Scientist: How does an antibody hold a mostly helical surface where tyrosines sit beside positively charged arginines and a lysine? That is the problem posed by the major pilus subunit operon regulatory protein of Escherichia coli.

The target sequence is: MSEYMKNEILEFLNRHNGGKTAEIAEALAVTDYQARYYLLLLEKEGMVQRSPLRRGMATYWFLKGEMQAGQNCSSTT

The starting antibody Fv is: VH: QVQLQESGPGLVKPSETLSLTCTVSGFSIKYYFWHWVRQAPGKGLEWLGVIDDDGDTSYNTPFTSRLTISVDTSKNQFSLKLSSVTAADTAVYYCARGGLPGIAHWGQGTLVTVSS VL: EIVLTQSPDFQSVTPKEKVTITCRASQSVGSLLHWYQQKPDQSPKLLIKHASTLESGIPSRFSGSGSGTDFTLTINSLEAEDAATYYCQQSYNAYGTFGQGTKLEIK

Backbone model:
Amino acid sequence: MSEYMKNEILEFLNRHNGGKTAEIAEALAVTDYQARYYLLLLEKEGMVQRSPLRRGMATYWFLKGEMQAGQNCSSTT
Amino acid sequence: QVQLQESGPGLVKPSETLSLTCTVSGFSIKYYFWHWVRQAPGKGLEWLGVIDDDGDTSYNTPFTSRLTISVDTSKNQFSLKLSSVTAADTAVYYCARGGLPGIAHWGQGTLVTVSS
Amino acid sequence: EIVLTQSPDFQSVTPKEKVTITCRASQSVGSLLHWYQQKPDQSPKLLIKHASTLESGIPSRFSGSGSGTDFTLTINSLEAEDAATYYCQQSYNAYGTFGQGTKLEIK
Repeated sequence: MSEYMKNEILEFLNRHNGGKTAEIAEALAVTDYQARYYLLLLEKEGMVQRSPLRRGMATYWFLKGEMQAGQNCSSTT
Repeated sequence: QVQLQESGPGLVKPSETLSLTCTVSGFSIKYYFWHWVRQAPGKGLEWLGVIDDDGDTSYNTPFTSRLTISVDTSKNQFSLKLSSVTAADTAVYYCARGGLPGIAHWGQGTLVTVSS
Repeated sequence: EIVLTQSPDFQSVTPKEKVTITCRASQSVGSLLHWYQQKPDQSPKLLIKHASTLESGIPSRFSGSGSGTDFTLTINSLEAEDAATYYCQQSYNAYGTFGQGTKLEIK
């Protein structure tokens, strides 16, 4: 159950090059609360990262390293 | 081991603001949801609200105009303020850590009495 | 808004008997329904998470079942120490809704 949801989130983030909590929740047919719970677990496990906090800005989630990679798609890796 | 400890005044006068702090030790406040729950003498558990590490809150409907929950990640603490209190707000107040698997970690609770 | 309704509100029970407590949700919560035990002057204690998963350290005489809207907590062979108030709680959304409680007393 928990592993299934984590994998679905990782797949979503891979396919869309990131996403907001609400977008992930809608795609997975879960509540924002449920999506955020799994995202926090994935972050604790080192699998995702969130955008830096900014006043009035929605939090974006990325696969670990891809927030920088999305801006550096010509990257050295 | 996660430990939660409520602190604050045990006696509050009517019409004033009830203010409590929960200190979290043994775990960073960053990765979970942090709840306040109260229980009036002889009554059931009443969920008040929740906050995450970003400061995003949800409040139980009857309390939306009076309740403020805040978080201080640098101190690993979260807090409750309930304004305009009456005798009906006399209760044991619990802080707790929760998430989708439920609320496994609770503070010991602190009694707050609202009395003139 | 999700409302959880427990039944019964109160039950006087004999040791060694089987006890069943129900919780009904006003809308589906999937398996995100949890059970707590609270003894006088103590904090609530999580017994069952995800409808049916026994929390570590909880005696095997406790079990949970159900999904969606109808949930059951069962105590097989009640012991005197099980006299307490029991609550269901949902984590489907951010609102940590509790049922009204079921008080069990020993006859």

Colleague: The structures and binding effects here are all computed estimates, which only experiments could confirm. H: and L: mark the binder's heavy and light chains, and target residues have no prefix. Numbering runs sequentially along each chain, without an antibody numbering scheme.

Scientist: Take L:Y92->K + L:N93->S, in CDR-L3. L:Y92 rests against T31 and makes backbone hydrogen bonds to T31 and Q34, while L:N93 grazes Y33. Is this a weaker binder?

Colleague: Yes, it is predicted to be far weaker. The mutant has no reliable placement on the target, so I can't describe new contacts, and either substitution could be responsible.

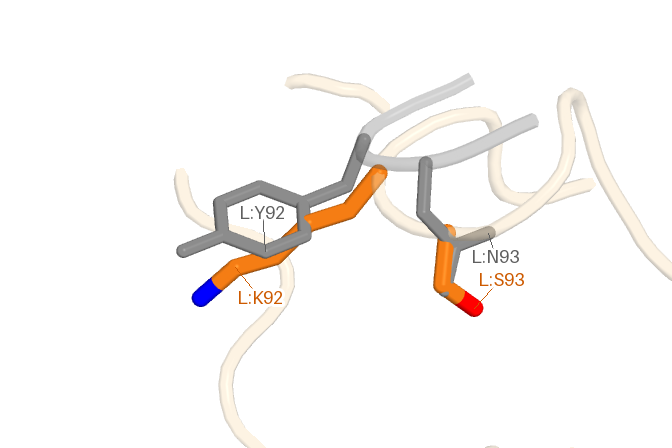
L:Y92->K + L:N93->S, with the old binder overlaid on the new pose, old side chains gray and new ones orange; target residues, blue in close-ups, are too distant to appear. Only one of the repeated predictions is pictured each time, with dashes for its possible hydrogen bonds; the text goes by what most predictions agree on, which may be fewer bonds.

Scientist: L:Y95, in the same loop, has no lasting target contact. How does L:Y95->S fare against the starting design?

Colleague: About equally, by prediction. Serine also stays off the target, and H:F27 loses its contact with K44. The ring appears dispensable, but the substitution isn't kept.

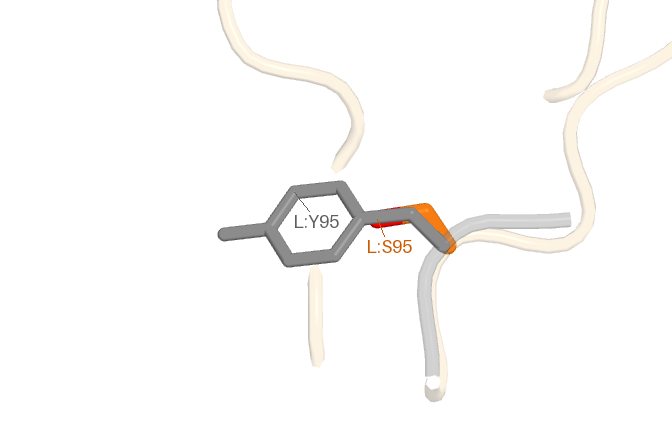
L:Y95->S, with no target residue near enough to draw.

Scientist: H:F33, in CDR-H1, lies against Y33, R36, Y37 and L40. Does H:F33->V enhance binding?

Colleague: No, computed binding is essentially unaltered. Valine reaches only Y33, and H:D54 loses contact with L53. A smaller nonpolar side chain may suffice, though the contacts don't explain why the lost packing costs so little. Phenylalanine stays.

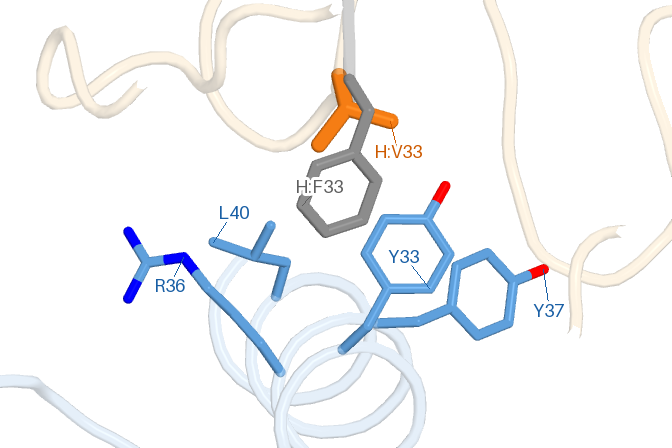
H:F33->V beside target residues Y33, R36, Y37 and L40.

Scientist: H:F33->E puts an acid in place of that same ring. Is binding gained or reduced?

Colleague: Greatly reduced in the prediction, with no dependable bound arrangement. Since valine is tolerated, losing the ring is unlikely to be the whole cause. Burying a charge near Y37 and L40 is probably costly, even with R36 nearby.

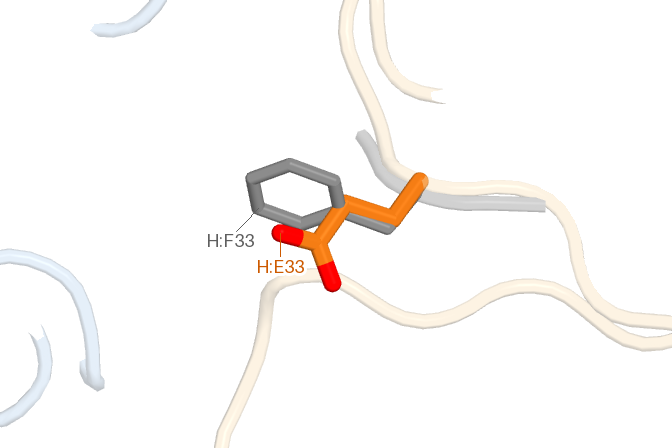
H:F33->E, with the old binder overlaid on the new pose and no target residue within drawing range.

Scientist: L:A94, in CDR-L3, touches Y33. Does L:A94->F strengthen the binder's hold?

Colleague: No, modelled binding gets much weaker, and the pose becomes uncertain. I infer that the space beside Y33 accommodates a methyl group more easily than a phenyl ring.

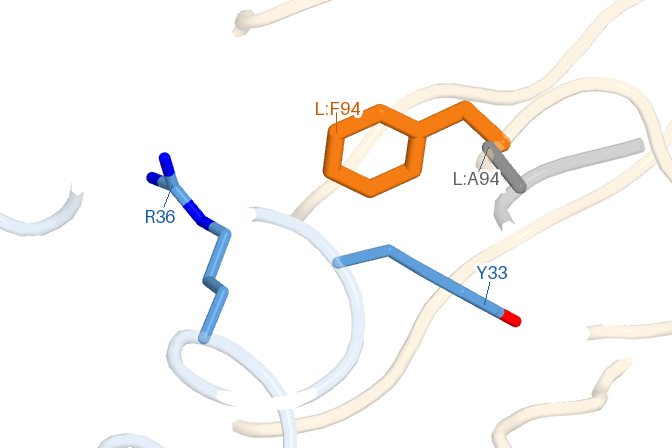
L:A94->F with target residues Y33 and R36.

Scientist: H:K30, in CDR-H1, just brushes R50, and L:Y92 meets T31 and Q34. Weaker or stronger with H:K30->T + L:Y92->Q?

Colleague: Weaker, as predicted, and without a trustworthy pose. Glutamine may be a poor replacement for the tyrosine's broad ring, but I can't separate that from the heavy-chain substitution.

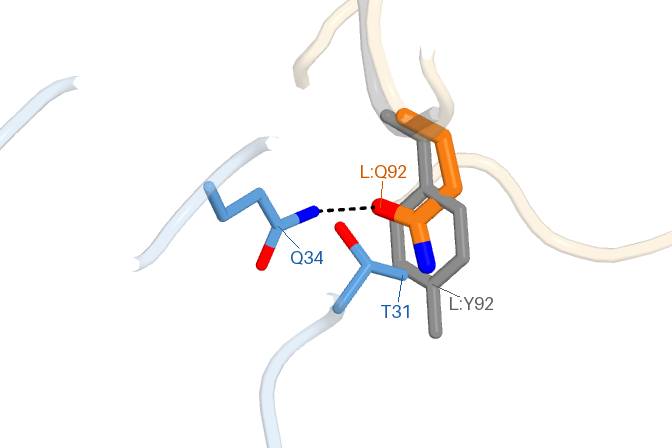
L:Y92->Q with target residues T31 and Q34.

Scientist: H:D53, in CDR-H2, forms a salt bridge with R50, while L:N93 skims Y33. Might H:D53->W + L:N93->I make a weaker binder?

Colleague: Yes, a far weaker one is predicted, with no settled position on the target. Trading an arginine's acidic partner for a bulky neutral ring is a plausible cause, although isoleucine may contribute.

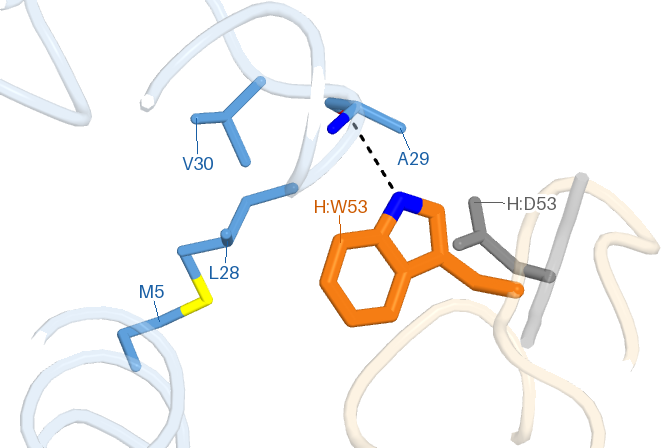
H:D53->W, with the old binder overlaid on the new pose and target residues M5, L28, A29 and V30.

Scientist: How does L:N93->T + L:A94->S fare? Both original residues meet Y33, the asparagine only faintly.

Colleague: Its predicted binding is about equal, so the starting design stays. Threonine still grazes Y33, and serine sits against it, probably because it is nearly as small as alanine. Elsewhere, H:D54 trades packing against L53 for R36, H:F27 leaves K44, and L:L32 leaves Q34.

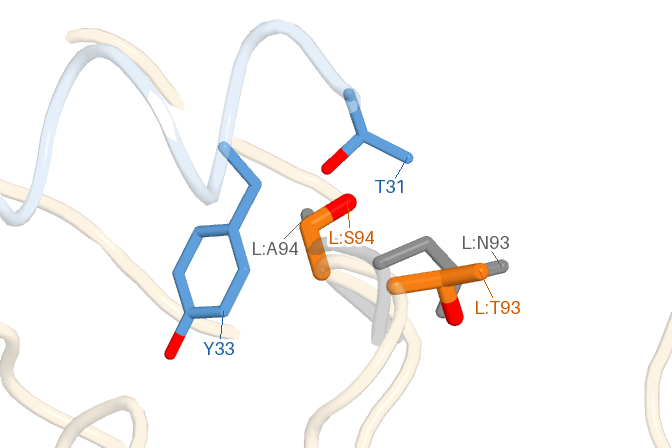
L:N93->T + L:A94->S with target residues T31 and Y33.

Scientist: Neither H:D56 nor H:T57, in CDR-H2, touches the target consistently. Does H:D56->Y + H:T57->K enhance binding?

Colleague: Yes, it greatly enhances predicted binding, and both substitutions enter the best design so far. H:Y56 lies against Y33 and R36, while H:K57 makes no lasting contact. H:D52 gains packing against L40 and H:D54 against R50, though H:F27 leaves K44. A tyrosine ring suits both another aromatic ring and arginine's flat, charged end, so that new contact is a plausible explanation, but the pair doesn't isolate it.

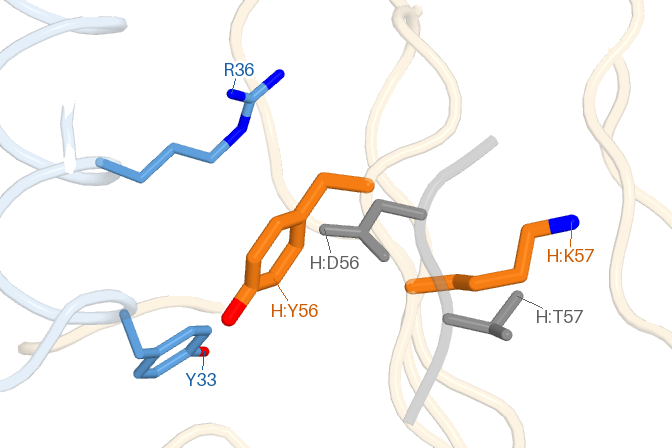
H:D56->Y + H:T57->K with target residues Y33 and R36.

Scientist: H:I103 in CDR-H3 and L:G96 in CDR-L3 also lack regular target contacts. On this new background, is binding gained or reduced with H:I103->F + L:G96->V?

Colleague: Probably reduced, according to the prediction, so neither is kept. The new residues don't engage the target, while H:Y32 loses contact with K44 and H:D52 with L40. Extra bulk might shift the loops indirectly.

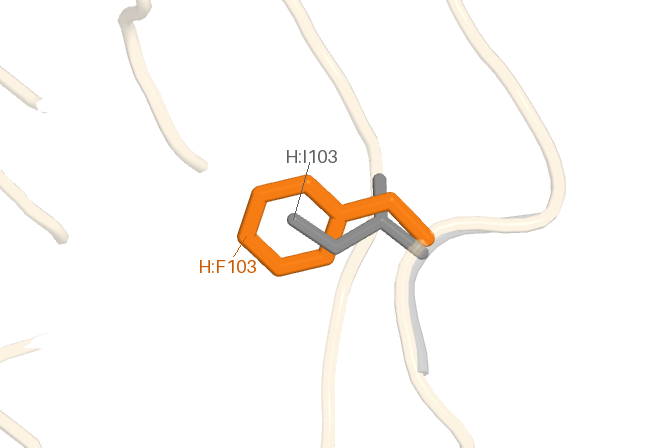
H:I103->F, with no target residue close enough to show.

Scientist: H:Y56 now meets Y33 and R36, and H:P101 in CDR-H3 rests on Y37. Does H:Y56->D + H:P101->G strengthen the hold?

Colleague: No, computed binding is much weaker than for the best design so far, and no clear pose emerges. The mutant removes the aromatic ring and swaps rigid proline for flexible glycine. Either loss could matter.

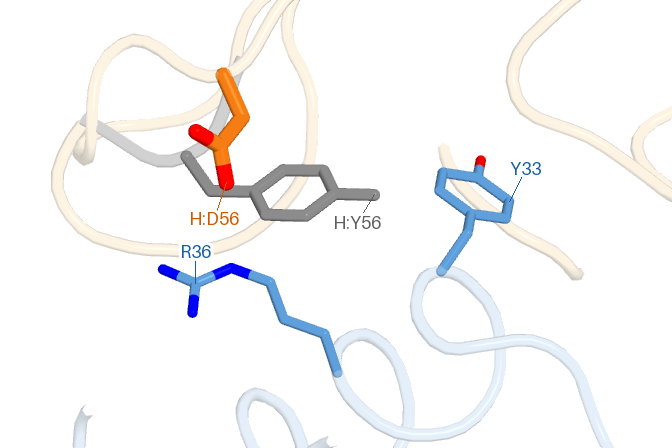
H:Y56->D with target residues Y33 and R36.

Scientist: Weaker or stronger with L:Y92->L alone, replacing the tyrosine at T31 and Q34?

Colleague: Much weaker, in the model. Leucine keeps the packing and backbone hydrogen bond at T31 but loses the bond to Q34. In CDR-H2, H:D52, H:D53 and H:D54 pick up contacts with R55, while H:D52 leaves L40 and H:D54 loses its R36 salt bridge and R50 packing. The tyrosine may help seat the whole binder, which would also fit the earlier lysine and glutamine mutants.

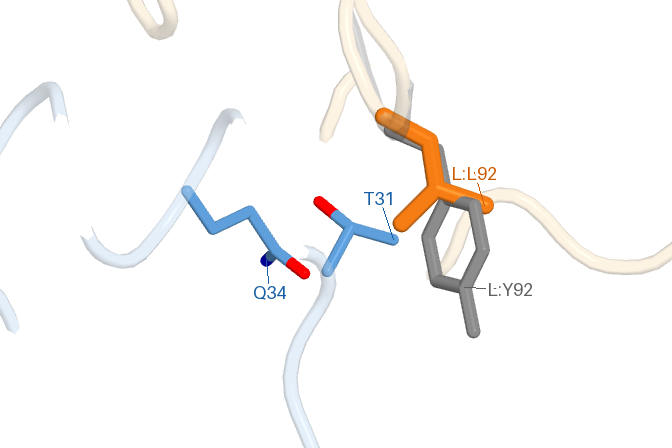
L:Y92->L with target residues T31 and Q34.

Scientist: L:Y95 still has no regular partner on the target. Does L:Y95->S make the best design so far a weaker binder?

Colleague: Not weaker, just about equivalent in the prediction, and it isn't adopted. Serine remains out of steady contact, while H:D54 gains a hydrogen bond to T59 and H:D52 leaves L40. The ring seems to add little on either background.

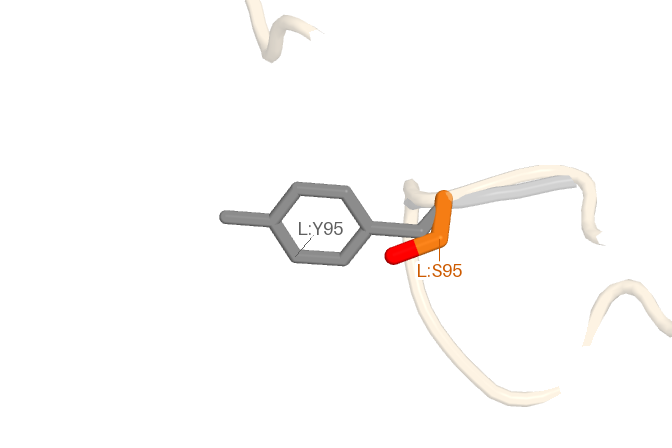
L:Y95->S, without any target residue in drawing range.

Scientist: H:G55, in CDR-H2, makes no persistent target contact. How does H:G55->E fare?

Colleague: It is predicted to fare better, and is carried forward. Glutamate forms salt bridges with R36 and R50, lies against R50 and L53, and hydrogen-bonds to T59. Meanwhile, H:D54 gives up its bridges to those arginines and its packing against R50. The acids thus exchange roles, and the gain may come from glutamate's longer reach into this basic patch.

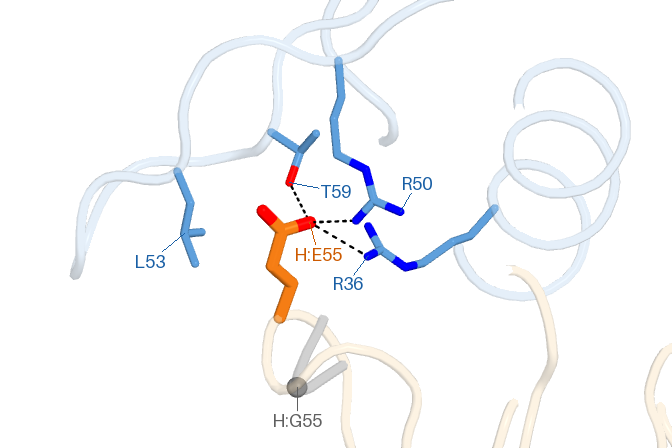
H:G55->E with target residues R36, R50, L53 and T59.

Scientist: L:N93 now lightly brushes T31 and Y33. Does L:N93->T alone enhance binding?

Colleague: No, expected binding is about the same, so asparagine stays. Threonine only grazes Y33. H:E55 adds packing against R36 and T59, and H:Y32 leaves K44. This peripheral position seems to accept either small polar residue.

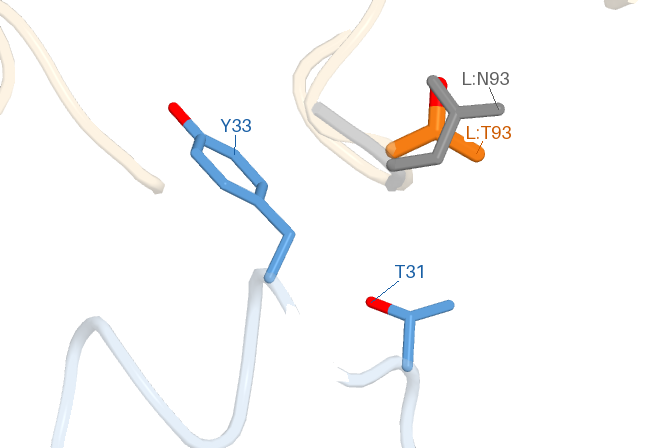
L:N93->T with target residues T31 and Y33.

Scientist: H:Y32, in CDR-H1, leans against K44 in the best design so far. Is binding gained or reduced with H:Y32->E?

Colleague: Gained, by prediction, and the substitution is kept. Glutamate makes a salt bridge with K44, suggesting that this lysine is better served by an opposite charge than by a ring. CDR-H2 changes too: H:D54 recovers its R36 and R50 bridges and R50 packing, while H:E55 loses those bridges and its L53 contact. The benefit may therefore not be purely local.

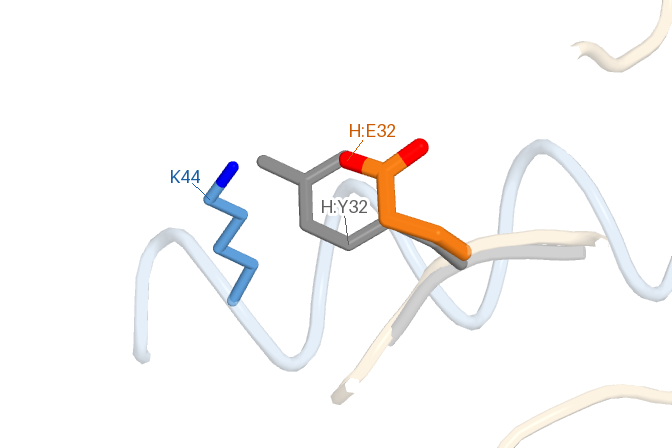
H:Y32->E with target residue K44.

Scientist: H:D54 now pairs with R36 and R50, and L:A94 still touches Y33. Does H:D54->R + L:A94->I strengthen the hold?

Colleague: No, predicted binding gets far weaker. H:R54 lies against R50, bringing positive charges together. H:I94 still meets Y33, but L:L32 leaves Q34. H:E55 regains its arginine bridges and L53 contact without rescuing the mutant. Repulsion is a likely cause, though extra bulk at L:94 could also contribute.

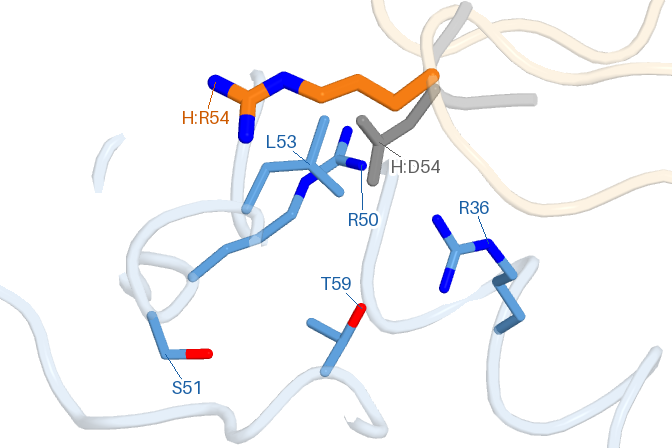
H:D54->R with target residues R36, R50, S51, L53 and T59.

Scientist: Which design is best overall?

Colleague: The one carrying H:Y32->E + H:G55->E + H:D56->Y + H:T57->K. It is predicted to bind far better than the start, and its interface is modelled with confidence.

Its sequence is: VH: QVQLQESGPGLVKPSETLSLTCTVSGFSIKYEFWHWVRQAPGKGLEWLGVIDDDEYKSYNTPFTSRLTISVDTSKNQFSLKLSSVTAADTAVYYCARGGLPGIAHWGQGTLVTVSS VL: EIVLTQSPDFQSVTPKEKVTITCRASQSVGSLLHWYQQKPDQSPKLLIKHASTLESGIPSRFSGSGSGTDFTLTINSLEAEDAATYYCQQSYNAYGTFGQGTKLEIK

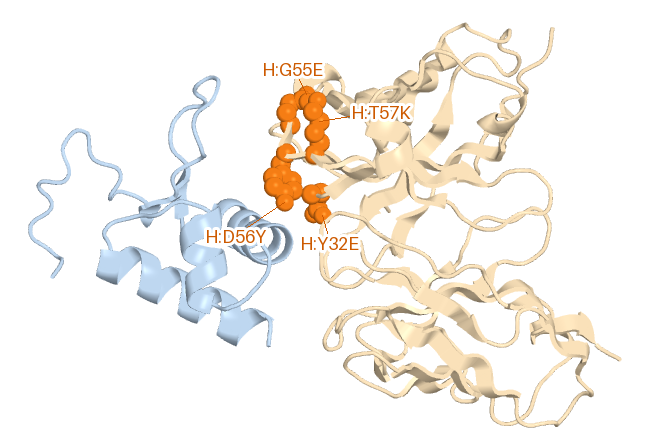
The whole final complex, with the target pale blue, the binder pale orange and side chains that differ from the start as orange spheres.

Scientist: So what does this target want from a binder?

Colleague: The predictions favor acids facing its basic residues: H:D52, H:D53 and H:D54 around R36 and R50, and H:E32 at K44. Glutamate at H:55 is favored when introduced, although its salt bridges don't persist in the final model.

They also favor aromatic and nonpolar packing around the target's tyrosines. H:Y56, introduced together with H:K57, covers Y33 and R36. H:L100 meets Y33, Q34, Y37 and Y38, and H:P101 meets Y37, though neither's contribution is isolated. H:33 accepts phenylalanine or valine. H:Y31 against E43 and K44, and L:L32 against Q34, are further contacts whose needs remain untested. In CDR-L3, the predictions favor tyrosine at L:92, beside T31 and Q34, and a small residue such as alanine or serine at L:94.

They argue most directly against glutamate at H:33, leucine at L:92 and phenylalanine at L:94. With less certainty, because those substitutions come in pairs, they also discourage replacing the acids that face R50 with a bulky ring or a positive charge.